The target is a YfiR family protein from Cupriavidus.

Target sequence: MIATAPATAGTVGETRSPSEAGALTPPENTERQAVADVVVKLLGYSRWPAGSQVVRVCIDDAAAAISSGLNGQATSNGRLIDAKLLKSLDTASVTRCDAVYLVDTADSRRKTLVSELIGKPVLVIVEKDQACEVGSMFCLDIREERVTFRINLDSIARSSIRVHPGVLQLGRRTAKAQ

Starting binder: MKLKKLDFKIEIYEDGKVVFEINGSIAIYFKNLKEFKKYLKKLIKFIKNNGSSFDDPEFEKNAKKLIEKLEKLL

Backbone model:
Amino acid sequence: MIATAPATAGTVGETRSPSEAGALTPPENTERQAVADVVVKLLGYSRWPAGSQVVRVCIDDAAAAISSGLNGQATSNGRLIDAKLLKSLDTASVTRCDAVYLVDTADSRRKTLVSELIGKPVLVIVEKDQACEVGSMFCLDIREERVTFRINLDSIARSSIRVHPGVLQLGRRTAKAQ
Amino acid sequence: MKLKKLDFKIEIYEDGKVVFEINGSIAIYFKNLKEFKKYLKKLIKFIKNNGSSFDDPEFEKNAKKLIEKLEKLL
């Protein structure tokens, strides 16, 4: 079961935000931070053949709101995350990335892109992929502040990316203290 | 990143469906035991192939025990 969070472009600081009168901060700010936190952890469980000190994360424009929560963060093993928005959804753009975060693989352009990444050293994280089919490696399920994920073991096995099996522990109710 | 012991729970229902949980997380549902065993083989392979790639001897020791338990279900 895969849930999607809407991508949001507009954000307004609330009350004292001195700049924007009359607009409200979307309620998803905490949700987008929870998504970013999970992604940082998933990157920390992953290892690429090249072993770079920087993890280049390319983010679907539809998920732009998670970018600030990722960029400049460090994984648990000390690699710096360089997060940027994708300017285009084409293979040339995404094969330069160490990880790609996509929204809605029912969209034909994104589905084609995921298929073309099979076998390449690019970690594919998606939200809004109910089937979590081959090509996607982690398929996020986002319910408010609770973020869980499914793992496509075949996708990982077909790739040169290695994922520490301890990642299976992250599926517990870790997104929110209850 | 701390290594923790992996636990699992298996429930088999009257209609043959199987529910498999890892560490109390999201349950994985299978229409029958045959499909569960197919997944289990992939899970064991994943643990074997990926666990050794991280130079994590504490995890490797715990994973060996877990793999032995999982293989008994096949």
């Amino acid at each position: 079961m895969i849930a999607t969070a809407p991508a949001t472009a507009g954000t307004v600081g609330e009350t004292r935000s001195p700049s924007e009168a009359g607009a409200l901060t979307p309620p998803e700010n905490t949700e987008r931070q929870a998504v970013a936190d999970v992604v940082v952890k998933l990157l920390g469980y992953s290892r690429w053949p090249a072993g770079s000190q920087v993890v280049r994360v390319c983010i679907d424009d539809a998920a732009a709101a998670i970018s600030s929560g990722l960029n400049g963060q460090a994984t648990s093993n000390g690699r710096l995350i360089d997060a940027k928005l994708l300017k285009s959804l084409d293979t040339a753009s995404v094969t330069r990335c160490d990880a790609v975060y996509l929204v809605d693989t029912a969209d034909s352009r994104r589905k084609t892109l995921v298929s073309e990444l099979i076998g390449k050293p690019v970690l594919v994280i998606v939200e809004k992929d109910q089937a979590c089919e081959v090509g996607s490696m982690f398929c996020l399920d986002i319910r408010e502040e609770r973020v869980t994920f499914r793992i496509n073991l075949d996708s990982i096995a077909r790739s040169s990316i290695r994922v520490h099996p301890g990642v299976l522990q992250l599926g517990r109710r870790t997104a929110k203290a209850q | 990143m701390k290594l923790k012991k992996l636990d699992f729970k298996i429930e088999i229902y009257e209609d043959g469906k199987v529910v498999f949980e890892i560490n109390g997380s999201i349950a994985i549902y299978f229409k029958n035991l045959k499909e569960f065993k197919k997944y289990l083989k992939k899970l064991i392979k994943f643990i074997k192939n990926n666990g050794s790639s991280f130079d994590d001897p504490e995890f490797e020791k715990n994973a060996k025990k877990l793999i032995e338990k999982l293989e008994k279900l096949l």

Nothing here is measured in a lab: every structure and every effect on binding is a computational prediction.

The first step is M1P, at the binder's N-terminus, where methionine rests against the target's Y45. The edit is predicted to have a neutral influence on binding, so the starting design remains the incumbent. Proline touches Y45 too, which suggests that a compact ring can supply this bit of nonpolar contact about as well as a long, flexible side chain.

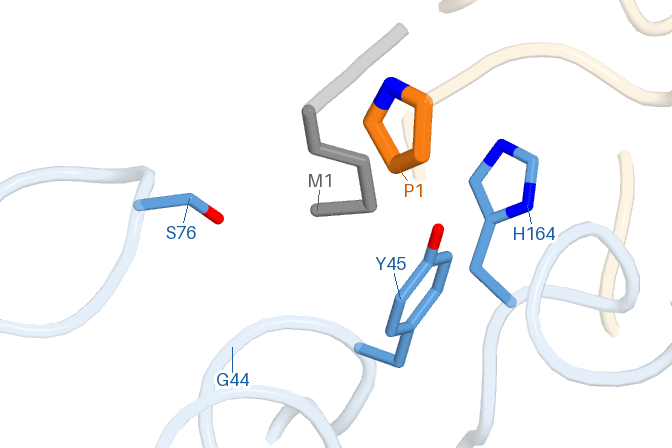
M1P near the target's G44, Y45, S76 and H164, with the old side chain in gray, the new one in orange and target residues in blue. Only one of the repeated predictions is pictured each time, with dashes for its possible hydrogen bonds; the text follows the consensus of the predictions, so the two can differ.

Next is S25G, which removes the side chain of a binder loop serine that leans on the target's R172. Taken on its own, the edit appears to favor binding in the model, and it is carried forward in a new incumbent. G25 makes a hydrogen bond to R172 through its backbone, and its neighbors join in. The binder's E21 forms a salt bridge with R172, its N23 backbone bonds to the target's Q169, and its I26 meets the target's G171. Glycine allows backbone angles that other residues find costly, so it probably lets the whole loop settle against this stretch of the target.

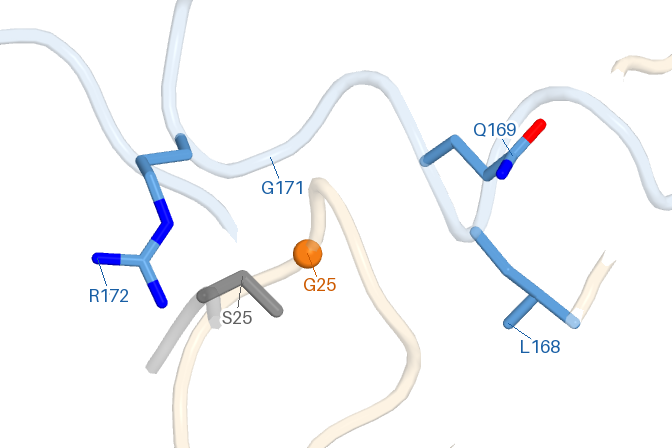
S25G with the target's L168, Q169, G171 and R172.

Y39F takes the hydroxyl off a tyrosine in the binder's first helix that lies against the target's L153. Per the model, binding moves downward relative to the incumbent, and the edit is dropped. The phenylalanine contacts the target's A3 instead of L153. A few contacts appear elsewhere, but the binder's E21 loses its salt bridge to R172, I26 leaves G171, and L43 leaves L168. The tyrosine has no predicted hydrogen bond to the target, so the hydroxyl's role is unclear, though it may help position the ring.

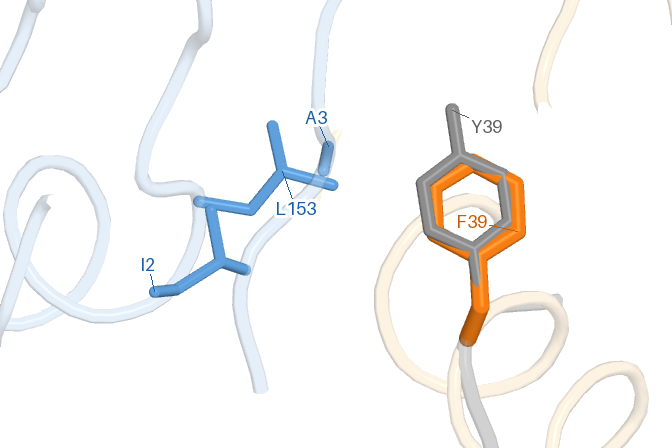
Y39F with the target's I2, A3 and L153, the old binder overlaid on the new pose.

G24M puts a long side chain on a binder loop glycine whose backbone is hydrogen-bonded to the backbone of the target's R172. The predicted verdict is that binding worsens, and the incumbent stands. Methionine only grazes the target's R173, and the backbone bond is gone. The binder's N23 still touches the target's Q169, but the backbones of N23 and K4 no longer bond to it, and the E21 salt bridge breaks. A likely explanation is that this loop binds through a close backbone approach, which a bulky side chain disrupts.

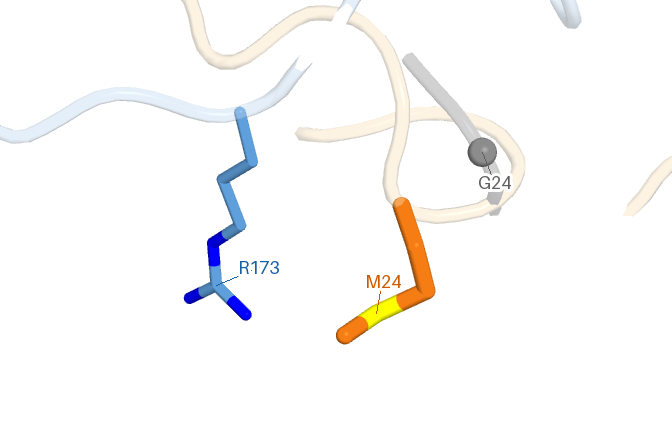
G24M with the target's R173, the old binder overlaid on the new pose.

The next step, F46M, changes a phenylalanine in the binder's first helix that nestles among the target's L153, I156, V163, P165 and L168. The model reports greatly impaired binding, and the edit is discarded. Methionine keeps L153, V163 and P165 but misses I156 and L168. The binder's I47 trades L168 for P165, and the loop's bonds from E21 to R172 and from N23 to Q169 disappear. Both side chains are hydrophobic, so shape is the probable difference: a broad, rigid ring can span this patch in a way that a thin, flexible chain cannot.

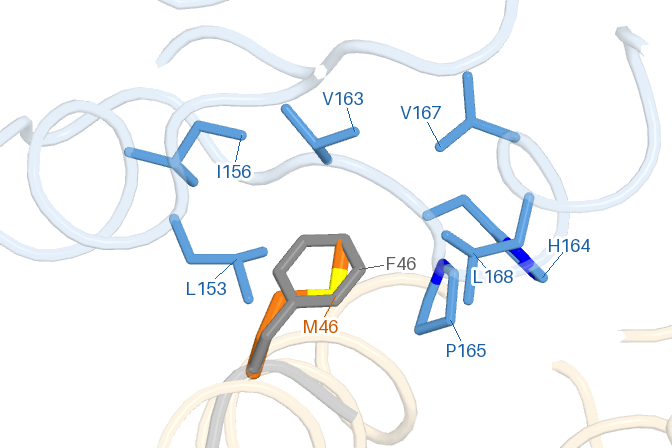
F46M with the target's L153, I156, V163, H164, P165, V167 and L168.

L43V shortens a leucine about one turn earlier in the same helix, which touches the target's L153 and L168. With this edit, the binder is predicted to hold the target about as firmly, so the incumbent is unchanged. Valine only brushes the two leucines, and the binder sits somewhat differently. Its F46 picks up the target's V167, while its K4 loses the backbone bond to Q169. The adjustment may make up for the shorter side chain.

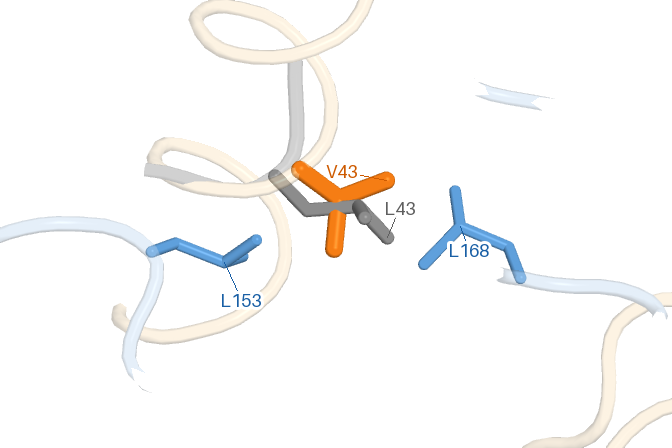
L43V with the target's L153 and L168.

N50L replaces an asparagine in the binder's first helix that contacts the target's R162, V163 and P165 and forms a hydrogen bond to the backbone of V163. This edit is predicted to disfavor binding and is not kept. Leucine touches H164 in place of those partners. The binder's S53 still lies against the target's R47 but loses its backbone bond to it, and I47 parts from L168. Leucine is close to asparagine in size but has no polar group, so it plausibly fails to satisfy the target's exposed backbone.

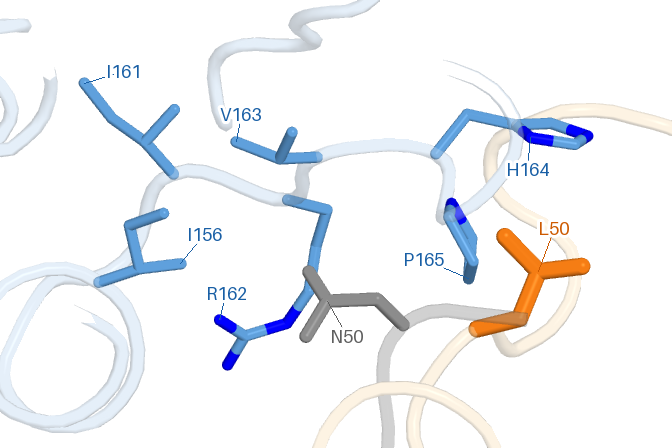
N50L with the target's I156, I161, R162, V163, H164 and P165.

L3I moves the branch point of a leucine in the binder's N-terminal loop, which lies against the target's H164 and G166. By itself, the edit appears binding-neutral in the prediction, and leucine stays. Isoleucine retains H164 and lets go of G166. The exact shape of the hydrophobic side chain seems to matter little here.

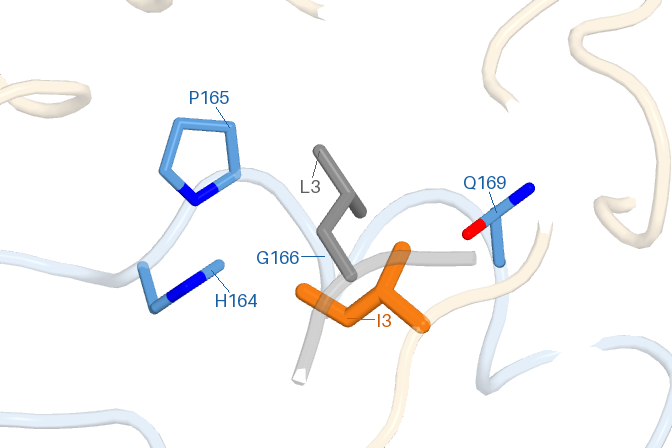
L3I with the target's H164, P165, G166 and Q169.

D56Y puts an aromatic ring in place of a binder loop aspartate that is hydrogen-bonded to the target's H164. Modelled binding falls far below the incumbent's, and the edit is rejected. Tyrosine finds no lasting partner on the target, and the binder changes position. Its I47 gains P165, but the distant loop loses the links from E21 to R172, N23 to Q169 and I26 to G171. A small carboxylate is a natural partner for histidine. The lost bond, the added bulk or both could be what unsettles the interface.

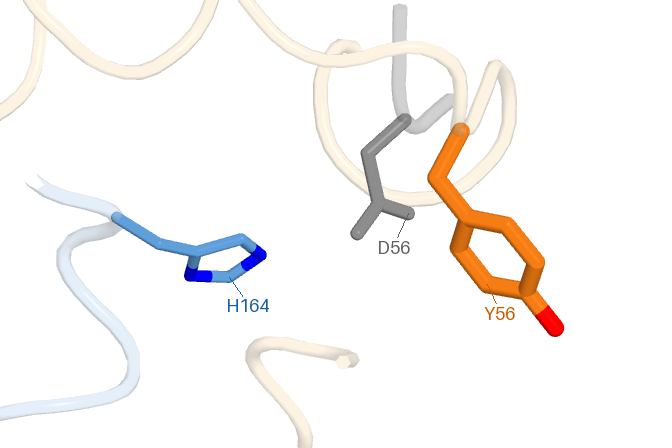
D56Y with the target's H164.

In the same binder loop, F54W enlarges a ring that rests on the target's R47, R162, V163 and H164. The model's verdict is improved binding, and this design, carrying S25G and F54W, becomes the incumbent. Tryptophan touches the same residues, and the only other change is that the binder's S53 slips off R162, so the contacts alone do not explain the gain. The larger indole may simply cover the site better, since arginine and histidine side chains interact well with broad aromatic faces.

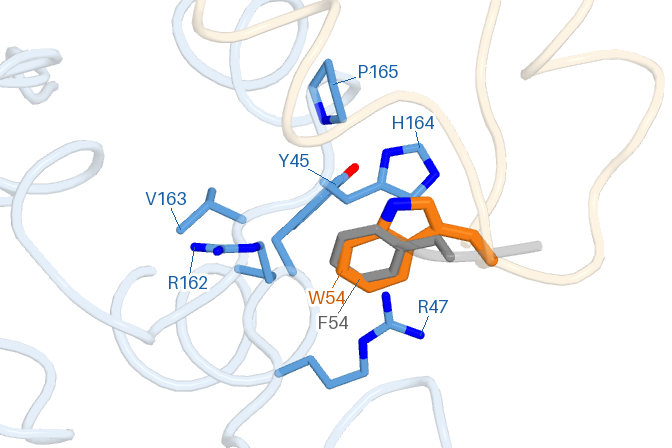
F54W with the target's Y45, R47, R162, V163, H164 and P165.

A27I adds a branched hydrophobic side chain at a binder loop position with no consistent target contact. The model indicates impaired binding, so alanine stays. Isoleucine does reach the target's T148, and its backbone bonds to that of the target's F149, but the binder is repositioned. Its L3 moves from H164 and G166 to Q169, L6 meets L168, N23 meets R172, and K5 loses its backbone bond to Q169. The new contacts apparently do not repay the disturbance to the existing fit.

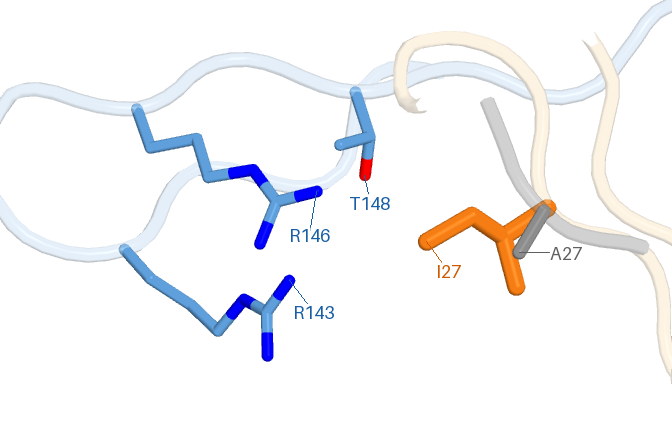
A27I with the target's R143, R146 and T148, the old binder overlaid on the new pose.

K2P stiffens the binder's N-terminal loop at a lysine that has no regular partner on the target. With proline there, the binder is expected to hold the target about as firmly as before, and the edit is not adopted. Proline skims the target's R173, while the binder's neighboring L3 loses H164. Position 2 seems too peripheral for either residue to contribute much.

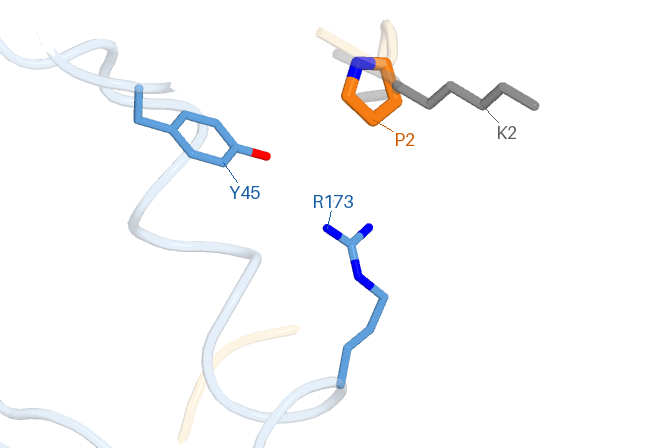
K2P with the target's Y45 and R173.

Y39V returns to the binder tyrosine that sits against the target's L153, this time substituting a small branched residue. The edit is predicted to disfavor binding strongly, and the incumbent holds. Valine makes no persistent contact with the target, and the binder's I26 loses G171. Both replacements tried here give up L153 as well as that loop contact, which suggests that the full tyrosine helps seat the binder. Valine's short reach and poor fit to helices may add to the cost.

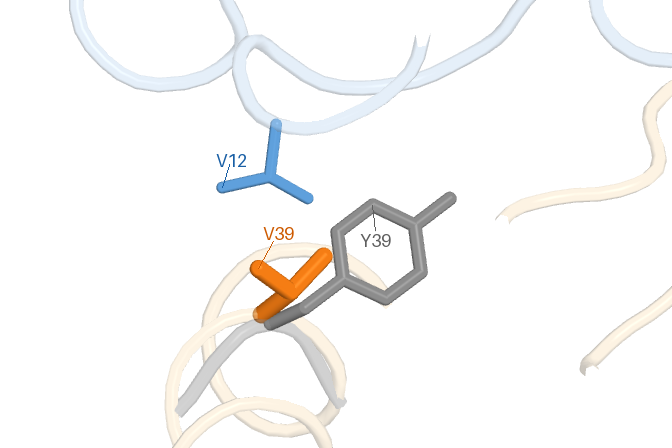
Y39V with the target's V12, the old binder overlaid on the new pose.

M1P now comes up again, on an incumbent whose methionine touches the target's Y45 and H164. Considered alone, it once more appears binding-neutral in the model, and methionine is retained. This time proline has no stable contact with the target, while the backbones of the binder's N49 and S52 gain hydrogen bonds to the target's R162. With the outcome similar whether or not proline touches the target, position 1 probably carries little of the interface.

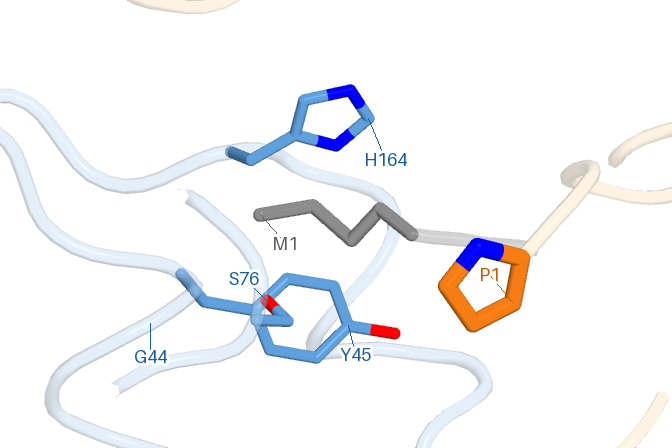
M1P with the target's G44, Y45, S76 and H164.

W54Y swaps one aromatic for another where the binder's tryptophan covers the target's R47, R162, V163 and H164. Relative to the incumbent, computed binding moves downward, and tryptophan stays. Tyrosine touches H164 and forms a hydrogen bond to its backbone, but gives up R47, R162 and V163. Phenylalanine, though similar in size, reaches all of these, so the hydroxyl may be drawing the ring into a less useful position.

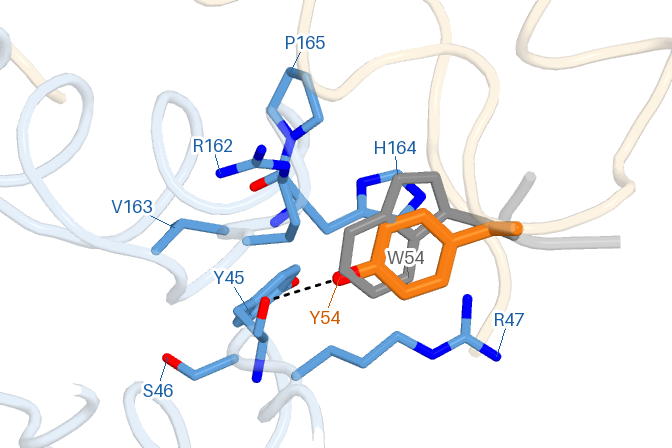
W54Y with the target's Y45, S46, R47, R162, V163, H164 and P165.

The best design overall is the starting binder with S25G and F54W. Its predicted binding is far better than the start's, and the model is confident in its interface.

Final binder: MKLKKLDFKIEIYEDGKVVFEINGGIAIYFKNLKEFKKYLKKLIKFIKNNGSSWDDPEFEKNAKKLIEKLEKLL

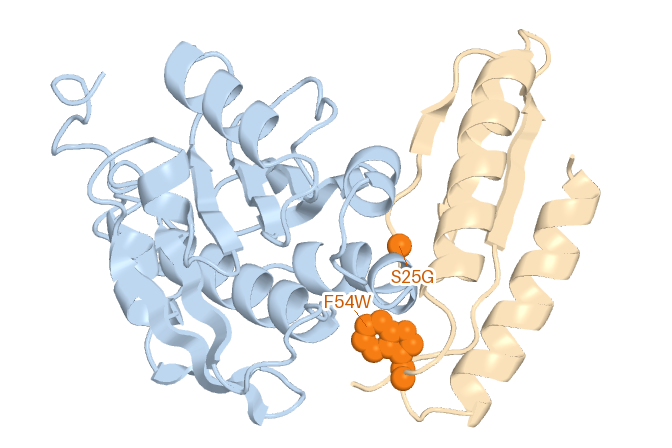
The whole final complex, with the target in pale blue, the binder in pale orange and the side chains that differ from the start as orange spheres.

The predictions favor a binder that covers the target's hydrophobic patch of L153, I156, V163, P165 and L168 with a helix. That helix does best with phenylalanine at 46 and tyrosine at 39, while 43 accepts leucine or valine. Beside the patch, the model prefers polar partners: asparagine at binder position 50 for the backbone of the target's V163, and aspartate at 56, although its bond to the target's H164 is not a consistent feature of the final model. For the surface formed by the target's R47, R162, V163 and H164, tryptophan is the best aromatic tried at binder position 54.

Along the target's Q169 to R172, the predictions favor a close-fitting binder loop, with glycines at 24 and 25 and with E21 placed to pair with R172. The binder's first three positions tolerate the edits tried but gain nothing from them. The changes to avoid are added bulk at 24, 27 or 56, a smaller side chain at 39, loss of the ring at 46, and a nonpolar replacement at 50.